# Side-chain swaps in a minibinder for a DUF7666 protein

The target is a DUF7666 domain-containing protein from Actinomycetes.

Target sequence: MASRFVAVHLHSQRVILAGGVVIDLTAIDLSDPVQWCEFHGVTVDGGIAYVYKAVNDAWTTDRGFDYSPGSKTVAPDWDAAPHCGNGLHFGATPGHSRVYMPDATKFVRVGVAVSGLVPLGGKCKAAAVVVAAVEVDRWANEVPQ

Starting binder: GFFVTARLYDAYGRYREFEFNFPASMTRDELVKQTFRRVLKRTRQEEGSVEAYRKLEINIRPN

Here is the predicted structure of the unmutated complex.
């Protein structure tokens, strides 16, 4: 039986501070966007997941989507089915996003709605950027202007 | 404060071990959550993924 064990552990009382906690990582439902974000260390604030994309010097990808700083790209062909294609694809970290564009020297962070995030194993997809793209370095630090 | 140890196990019983010191003001839930996040973050950074791991064992004791 899969469960949301992370949420259960987060409700434990302070008074029981001695002893062990065992977290079964195989019970995490990685098809659930909330659990996916928690497992991969994706920052969630106000229902927004902050995820990353590796881009070329023109702030685009091989598919031509524009991730220039300040942009809010929308996928014209969105399909929520949990498979490749049909959406904007993101990694949980800048390093993971580079797997799909290994020559990339630039990265952006975007916000996407957690409620519409579709996990795809080590990556995810979303229909739209809802918090504008910001340049980050490979360690996810914002690049000052 | 609290002294926390953690062991992150793969399918073969091999593990990575971690130690943390946390302030006395943290609750058990905060200690568990922070340990989980730091262990997985460091492992992901060093190994590229955490998907080989099956179990995280956390031990908390006052110090």
């Amino acid at each position: 039986m899969a469960s949301r064990f992370v949420a259960v552990h987060l409700h434990s009382q302070r008074v029981i501070l001695a002893g062990g906690v065992v977290i079964d990582l195989t019970a995490i439902d990685l098809s659930d966007p909330v659990q996916w974000c928690e497992f991969h260390g994706v920052t969630v604030d106000g229902g927004i997941a902050y995820v990353y994309k590796a881009v070329n010097d023109a702030w685009t990808t091989d598919r031509g989507f524009d991730y220039s700083p300040g942009s809010k790209t929308v996928a014209p062909d969105w399909d929520a089915a949990p498979h490749c294609g049909n959406g904007l694809h993101f990694g949980a970290t800048p390093g993971h996003s580079r797997v799909y564009m290994p020559d990339a020297t630039k990265f952006v962070r975007v916000g996407v709605a957690v409620s519409g995030l579709v996990p795809l194993g080590g990556k995810c997809k979303a229909a739209a950027v809802v918090v504008a793209a910001v340049e980050v370095d490979r360690w996810a630090n914002e690049v000052p202007q | 404060g609290f002294f926390v140890t953690a062991r992150l196990y793969d399918a073969y019983g091999r593990y990575r071990e971690f130690e943390f010191n946390f302030p006395a003001s943290m609750t058990r839930d905060e200690l568990v959550k922070q340990t989980f996040r730091r262990v997985l973050k460091r492992t992901r950074q060093e190994e590229g993924s955490v998907e080989a791991y099956r179990k995280l064992e956390i031990n908390i004791r006052p110090n």

Every structure and outcome here comes from computer modelling and has not been checked by experiment.

## Round 1

K41R, R44S and Q45M went into the binder's helix together. K41 and Q45 had no steady partner, while R44 lay against target H40 and hydrogen-bonded to the backbone of target F39 and H40.

Versus the starting binder, the variant was predicted to be much the stronger, and it became the working design. R41 bonded to the backbone of target G41, S44 kept the H40 bond, and M45 settled against target T93, P94, W139 and A140. Methionine plausibly suited that largely nonpolar patch better than glutamine, though the swaps shared the credit.

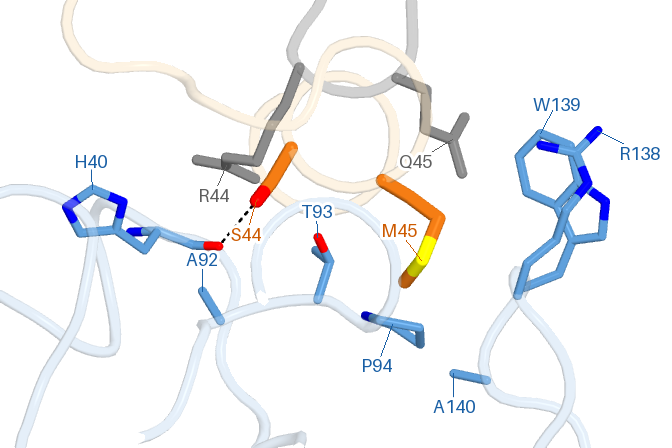
R44S and Q45M near target H40, P94 and W139, with old side chains gray, new ones orange and target residues blue. Throughout, dashed lines are the polar contacts of just the one model drawn; the discussion ignores those that don't recur across predictions.

## Round 2

E57P and I60V altered the binder's third strand. E57 grazed target V21 and V22, and I60 made a backbone hydrogen bond with target G19.

With these swaps, predicted affinity fell sharply, and the model could not place the binder reliably. Proline has no amide hydrogen and restricts the backbone, so it may have distorted the strand that paired with the target. I60V could also have contributed.

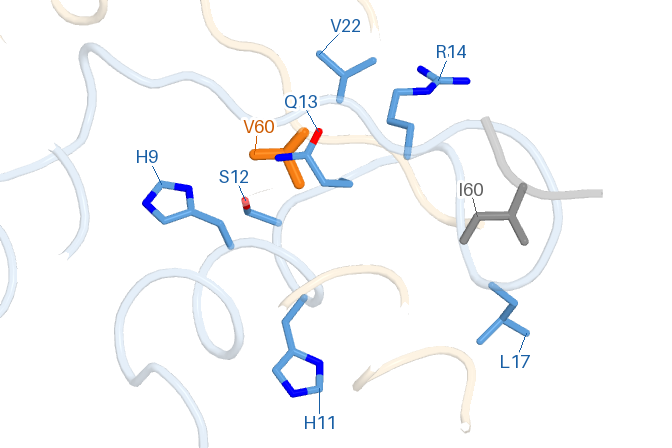
I60V near target R14, L17 and V22, overlaid on the earlier pose.

## Round 3

R54F changed the start of that strand, where arginine made a backbone bond with target L25 and rested on target T26.

For predicted binding, R54F was severely detrimental, leaving no dependable pose. Phenylalanine can make the same backbone bond, so I suspect its rigid ring suited the spot beside T26 less well than a flexible, polar chain.

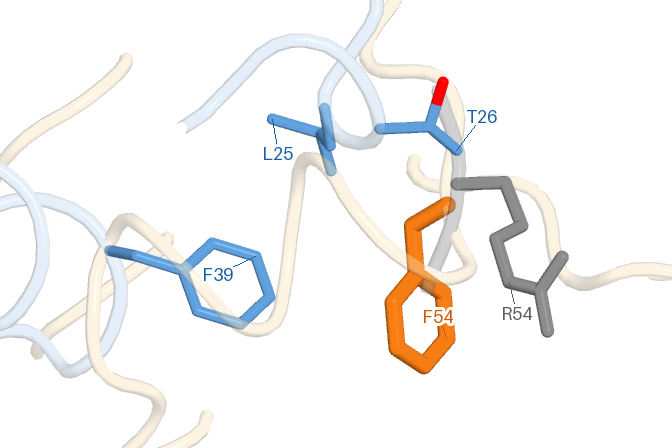
R54F with target L25, T26 and F39, overlaid on the earlier pose.

## Round 4

Y53M sat in the binder loop leading into the strand. The tyrosine only brushed target L25 and F39.

With methionine put there, computed affinity dropped steeply and the docking became uncertain. Such light contacts did not explain the loss; the ring may have helped shape the binder's own loop.

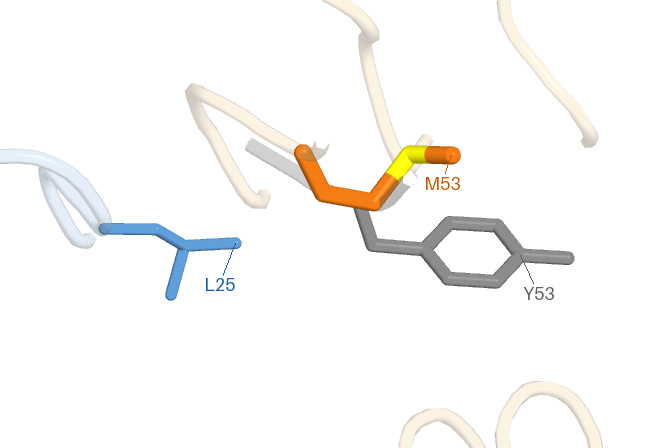
Y53M beside target L25.

## Round 5

D29L and F36W in the helix came with V50A in the loop. D29 touched target L10, F36 nestled among target F5, V6, I23, L25 and E38, and V50 leaned on target F39 and H40.

The combination was likely a major setback, and no convincing complex emerged. Tryptophan may have crowded an enclosed site, while alanine offered less surface to pack with and leucine removed a charge. The effects could not be separated.

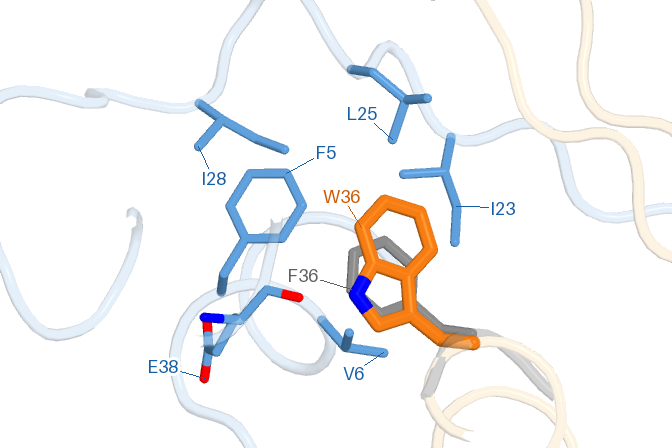
F36W among target F5, V6, I23 and L25, overlaid on the earlier pose.

## Round 6

V32I enlarged a helix residue that lay against target L10 and V21.

Against the working design, the variant was probably an equally good binder, and it was not kept. I32 held on to V21 but not L10. The site apparently accepted an extra methylene without rewarding it.

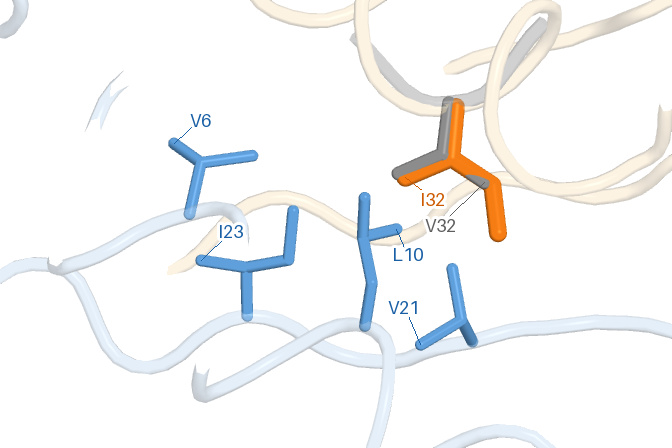
V32I with target V6, L10, V21 and I23.

## Round 7

Y53F removed the hydroxyl from the binder tyrosine that skimmed target L25 and F39.

Here predicted affinity was essentially preserved, and the working design kept its tyrosine. F53 made the same faint contacts. Set beside Y53M, this suggested that the ring mattered more than the hydroxyl.

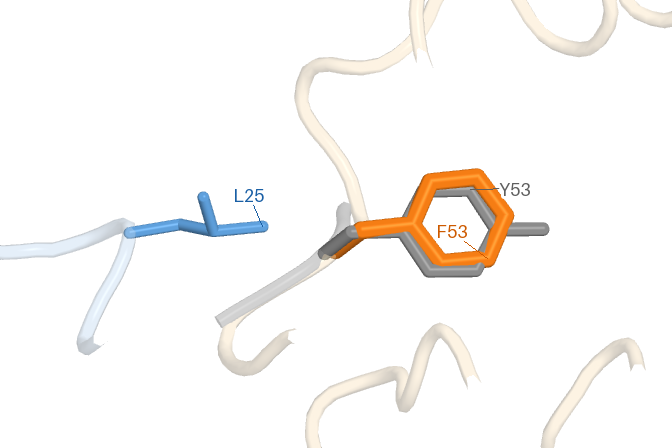
Y53F beside target L25.

## Round 8

K55Y and E57G lay on the same face of the binder's pairing strand. K55 rested on target V22, and E57 lightly touched target V21 and V22.

As far as modelled binding went, the pair was highly detrimental, and the binder had no well-defined position. Glycine favors strands poorly, so position 57 may again have undermined the pairing, though the tyrosine could not be cleared.

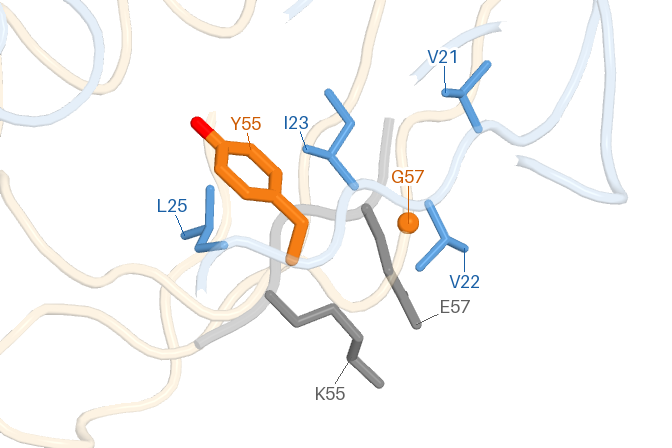
K55Y and E57G opposite target V21, V22 and I23, overlaid on the earlier pose.

## Round 9

L8M, in the binder's first strand, joined the loop swaps E51D and Y53F. L8 and Y53 were marginal neighbors of target L25, with Y53 also near F39. E51 lay on target H40 and bonded to the backbone of target G122.

When these went in, expected affinity plunged and no trustworthy pose remained. Y53F had been harmless alone, which pointed toward the other swaps. Aspartate may have been too short to reach G122.

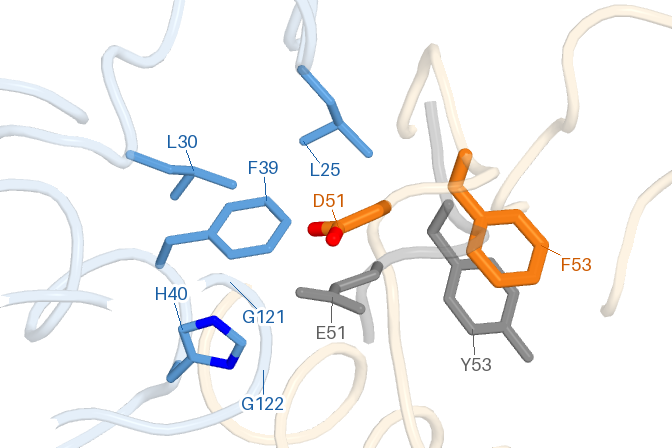
E51D and Y53F near target L25, F39, H40 and G122.

## Round 10

L8M returned with L40Y and V50L. Binder L8 just reached target L25, L40 in the helix pressed on target F39, and V50 touched target F39 and H40.

This set was likely a large step back. M8 packed against L25 and Y40 reached target L30, F39 and G121, but L50 left its old partners. The binder shifted, and R41 and S44 lost their bonds to the target backbone. Extra bulk around F39 may have displaced the helix, at a cost the new contacts did not repay.

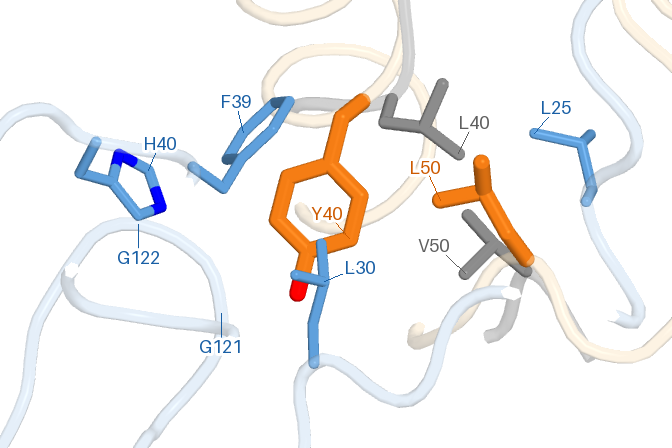
L40Y and V50L around target L30, F39, H40 and G121, with the old binder overlaid on the new pose.

## Round 11

V32I was combined with the strand swaps K55R and L56Y. V32 touched target L10 and V21, K55 touched target V22, and L56 met target I23 through both backbone and side chain.

Compared with the working design, this was probably a far weaker binder, with no reliable placement. Since V32I had been neutral alone, suspicion fell on the strand. Tyrosine may have been too large and polar beside I23, although K55R was not tested separately.

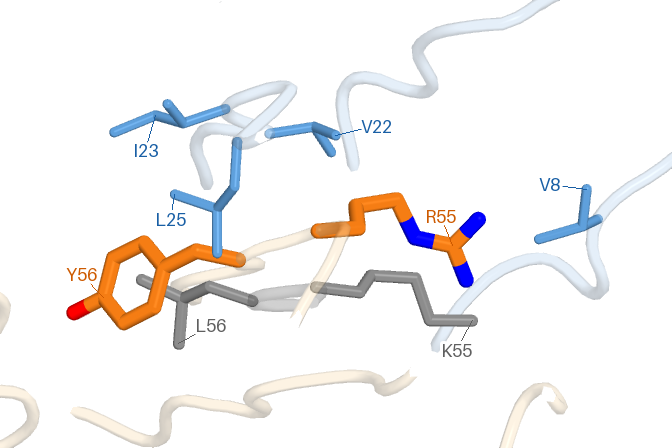
L56Y and K55R near target V22, I23 and L25.

## Round 12

S44R and M45Q restored the original helix residues while leaving R41 in place. S44 had bonded to the backbone of target H40, and M45 had covered the target's patch around P94 and W139.

With this reversal, computed affinity slid a long way. R44 regained its old contacts, but Q45 found no steady partner, the pose moved, and R41 lost its bond to target G41. K41R alone thus seemed insufficient for the first round's gain. Methionine packing, serine's small size or both probably mattered.

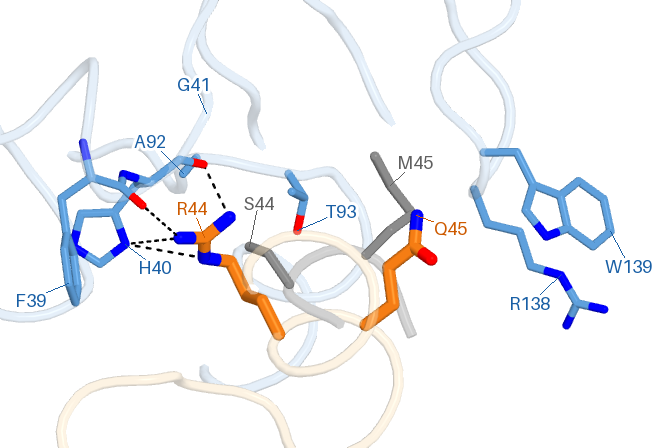
S44R and M45Q near target F39, H40, T93 and W139.

## Round 13

Y12N changed a binder loop residue with no regular target contact, and K33R changed a helix residue lying against target V6.

For predicted binding, the pair was beneficial, and both swaps entered the working design. N12 still had no steady partner and R33 still met V6, so the contacts did not account for the gain or show which swap produced it.

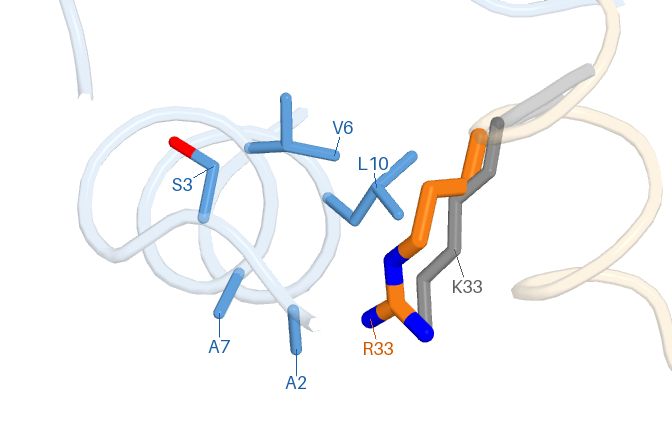
K33R beside target V6, A7 and L10.

## Round 14

L40Q came with I58L. Binder L40 sat on target F39, and I58 paired with the backbone of target V21.

When these were introduced, modelled affinity fell. L58 kept the pairing, and Q40 added a bond to the F39 backbone while still touching that residue. However, the binder shifted: F36 lost target V6 and E38, and R41 lost its bond to target G41. A polar group at 40 may have reseated the helix, or the strand may have preferred isoleucine's branching.

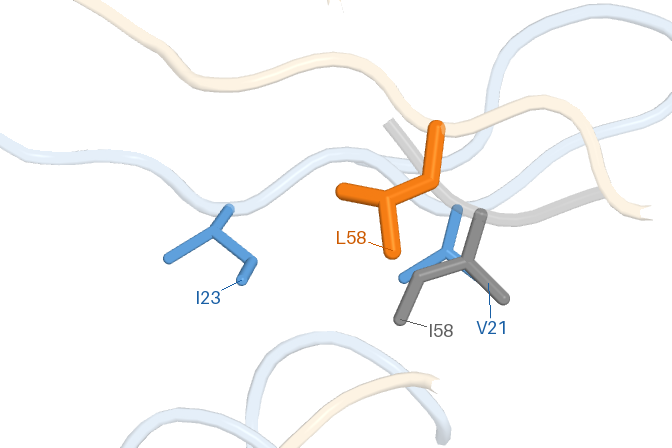
I58L beside target V21 and I23.

## Round 15

E51K reversed the charge of the binder loop residue that lay on target H40 and bonded to the backbone of target G122.

It was likely a serious setback. K51 made neither contact and merely grazed target F39, while binder V50 moved from F39 to G122. Lysine cannot accept a hydrogen bond as a carboxylate does. Together with the E51D variant, this suggested that both glutamate's chemistry and its reach counted.

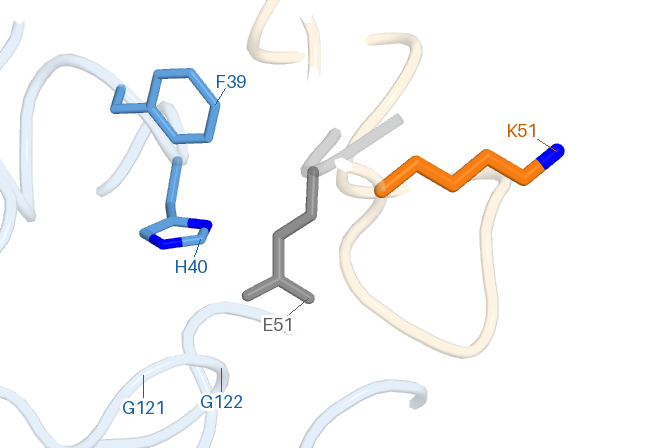
E51K near target F39, H40, G121 and G122.

## Round 16

L40M changed only the binder leucine resting on target F39.

Relative to the working design, the variant was probably the stronger binder, and it was carried forward. M40 stayed on F39, while binder R33 gained target A7 and F36 traded target V6 for L10. Being nonpolar, unbranched and flexible, methionine may have let the helix settle more comfortably, without tyrosine's bulk or glutamine's polarity.

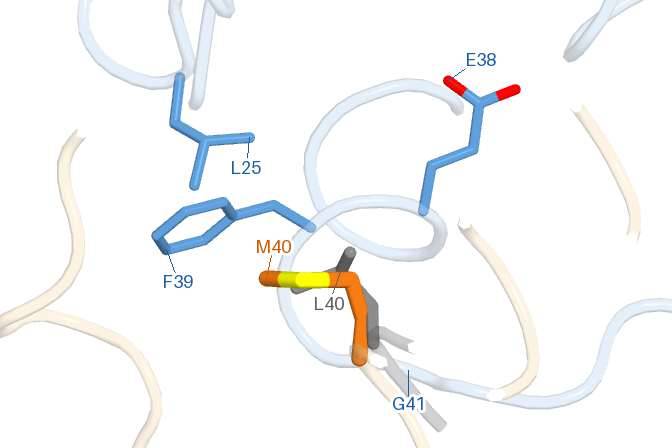
L40M with target L25, E38, F39 and G41.

## Round 17

F36K and R41S both lay in the binder's helix. F36 fitted among target L10, I23, L25 and E38, and R41 bonded to target Y52 and the G41 backbone.

With both swaps made, predicted affinity dropped heavily. K36 retained only I23, and S41 kept G41 but lost Y52. Putting a charge in a mostly hydrophobic site was a plausible cause, though the shorter reach at 41 may have added to it.

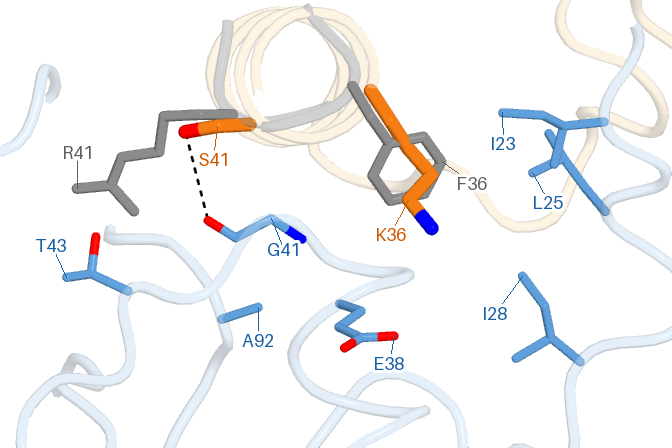
F36K and R41S near target I23, L25, E38 and G41.

## Round 18

V32F, Y53K and L56F spanned the binder's helix, loop and strand. V32 touched target V21, Y53 brushed target L25 and F39, and L56 paired with and leaned on target I23.

As for expected binding, the trio was detrimental. F32 reached target L10 and I23, F56 added L25, and K53 touched as lightly as tyrosine had. Meanwhile binder F36 lost I23, R33 lost A7, and S44 lost its H40 bond. The new rings may have crowded F36. Losing the ring at 53 may also have hurt, though this time a pose survived.

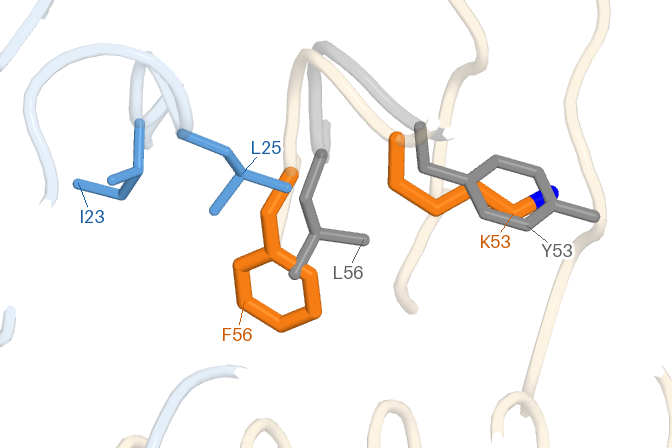
L56F and Y53K beside target I23 and L25.

## What this target wants

The best design came from round 16. It carried Y12N, K33R, L40M, K41R, R44S and Q45M, and was predicted to bind far better than the start, with a confidently modelled interface.

Final binder: GFFVTARLYDANGRYREFEFNFPASMTRDELVRQTFRRVMRRTSMEEGSVEAYRKLEINIRPN

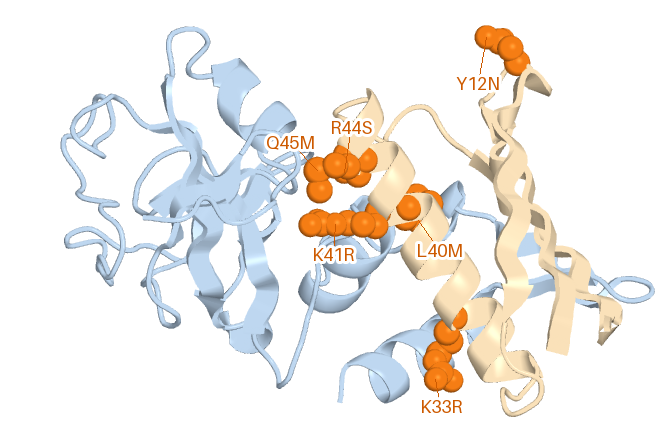
The whole final complex, with the target pale blue, the binder pale orange and the changed side chains as orange spheres.

The predictions favored an intact edge strand, with binder R54, L56 and I58 bonding to the backbone of target L25, I23 and V21, and K55 lying over target V22. Variants with proline or glycine at 57, or aromatics at 54, 55 or 56, all fared worse, although only R54F was tested alone.

Along the binder's helix, they favored well-fitted nonpolar side chains: valine or isoleucine at 32, phenylalanine at 36 against target I23 and L25, methionine at 40 on target F39, and methionine at 45 against target P94 and W139. Polar residues secured the margins, with binder D29 bonding to target H11 and R14, R41 to target G41 and Y52, and a small S44 to target H40.

In the binder's loop, the model preferred valine at 50, glutamate at 51 reaching target H40 and G122, and an aromatic ring at 53. It argued against a positive charge at 36 or 51, and against bulk that gains local contacts while unseating the helix.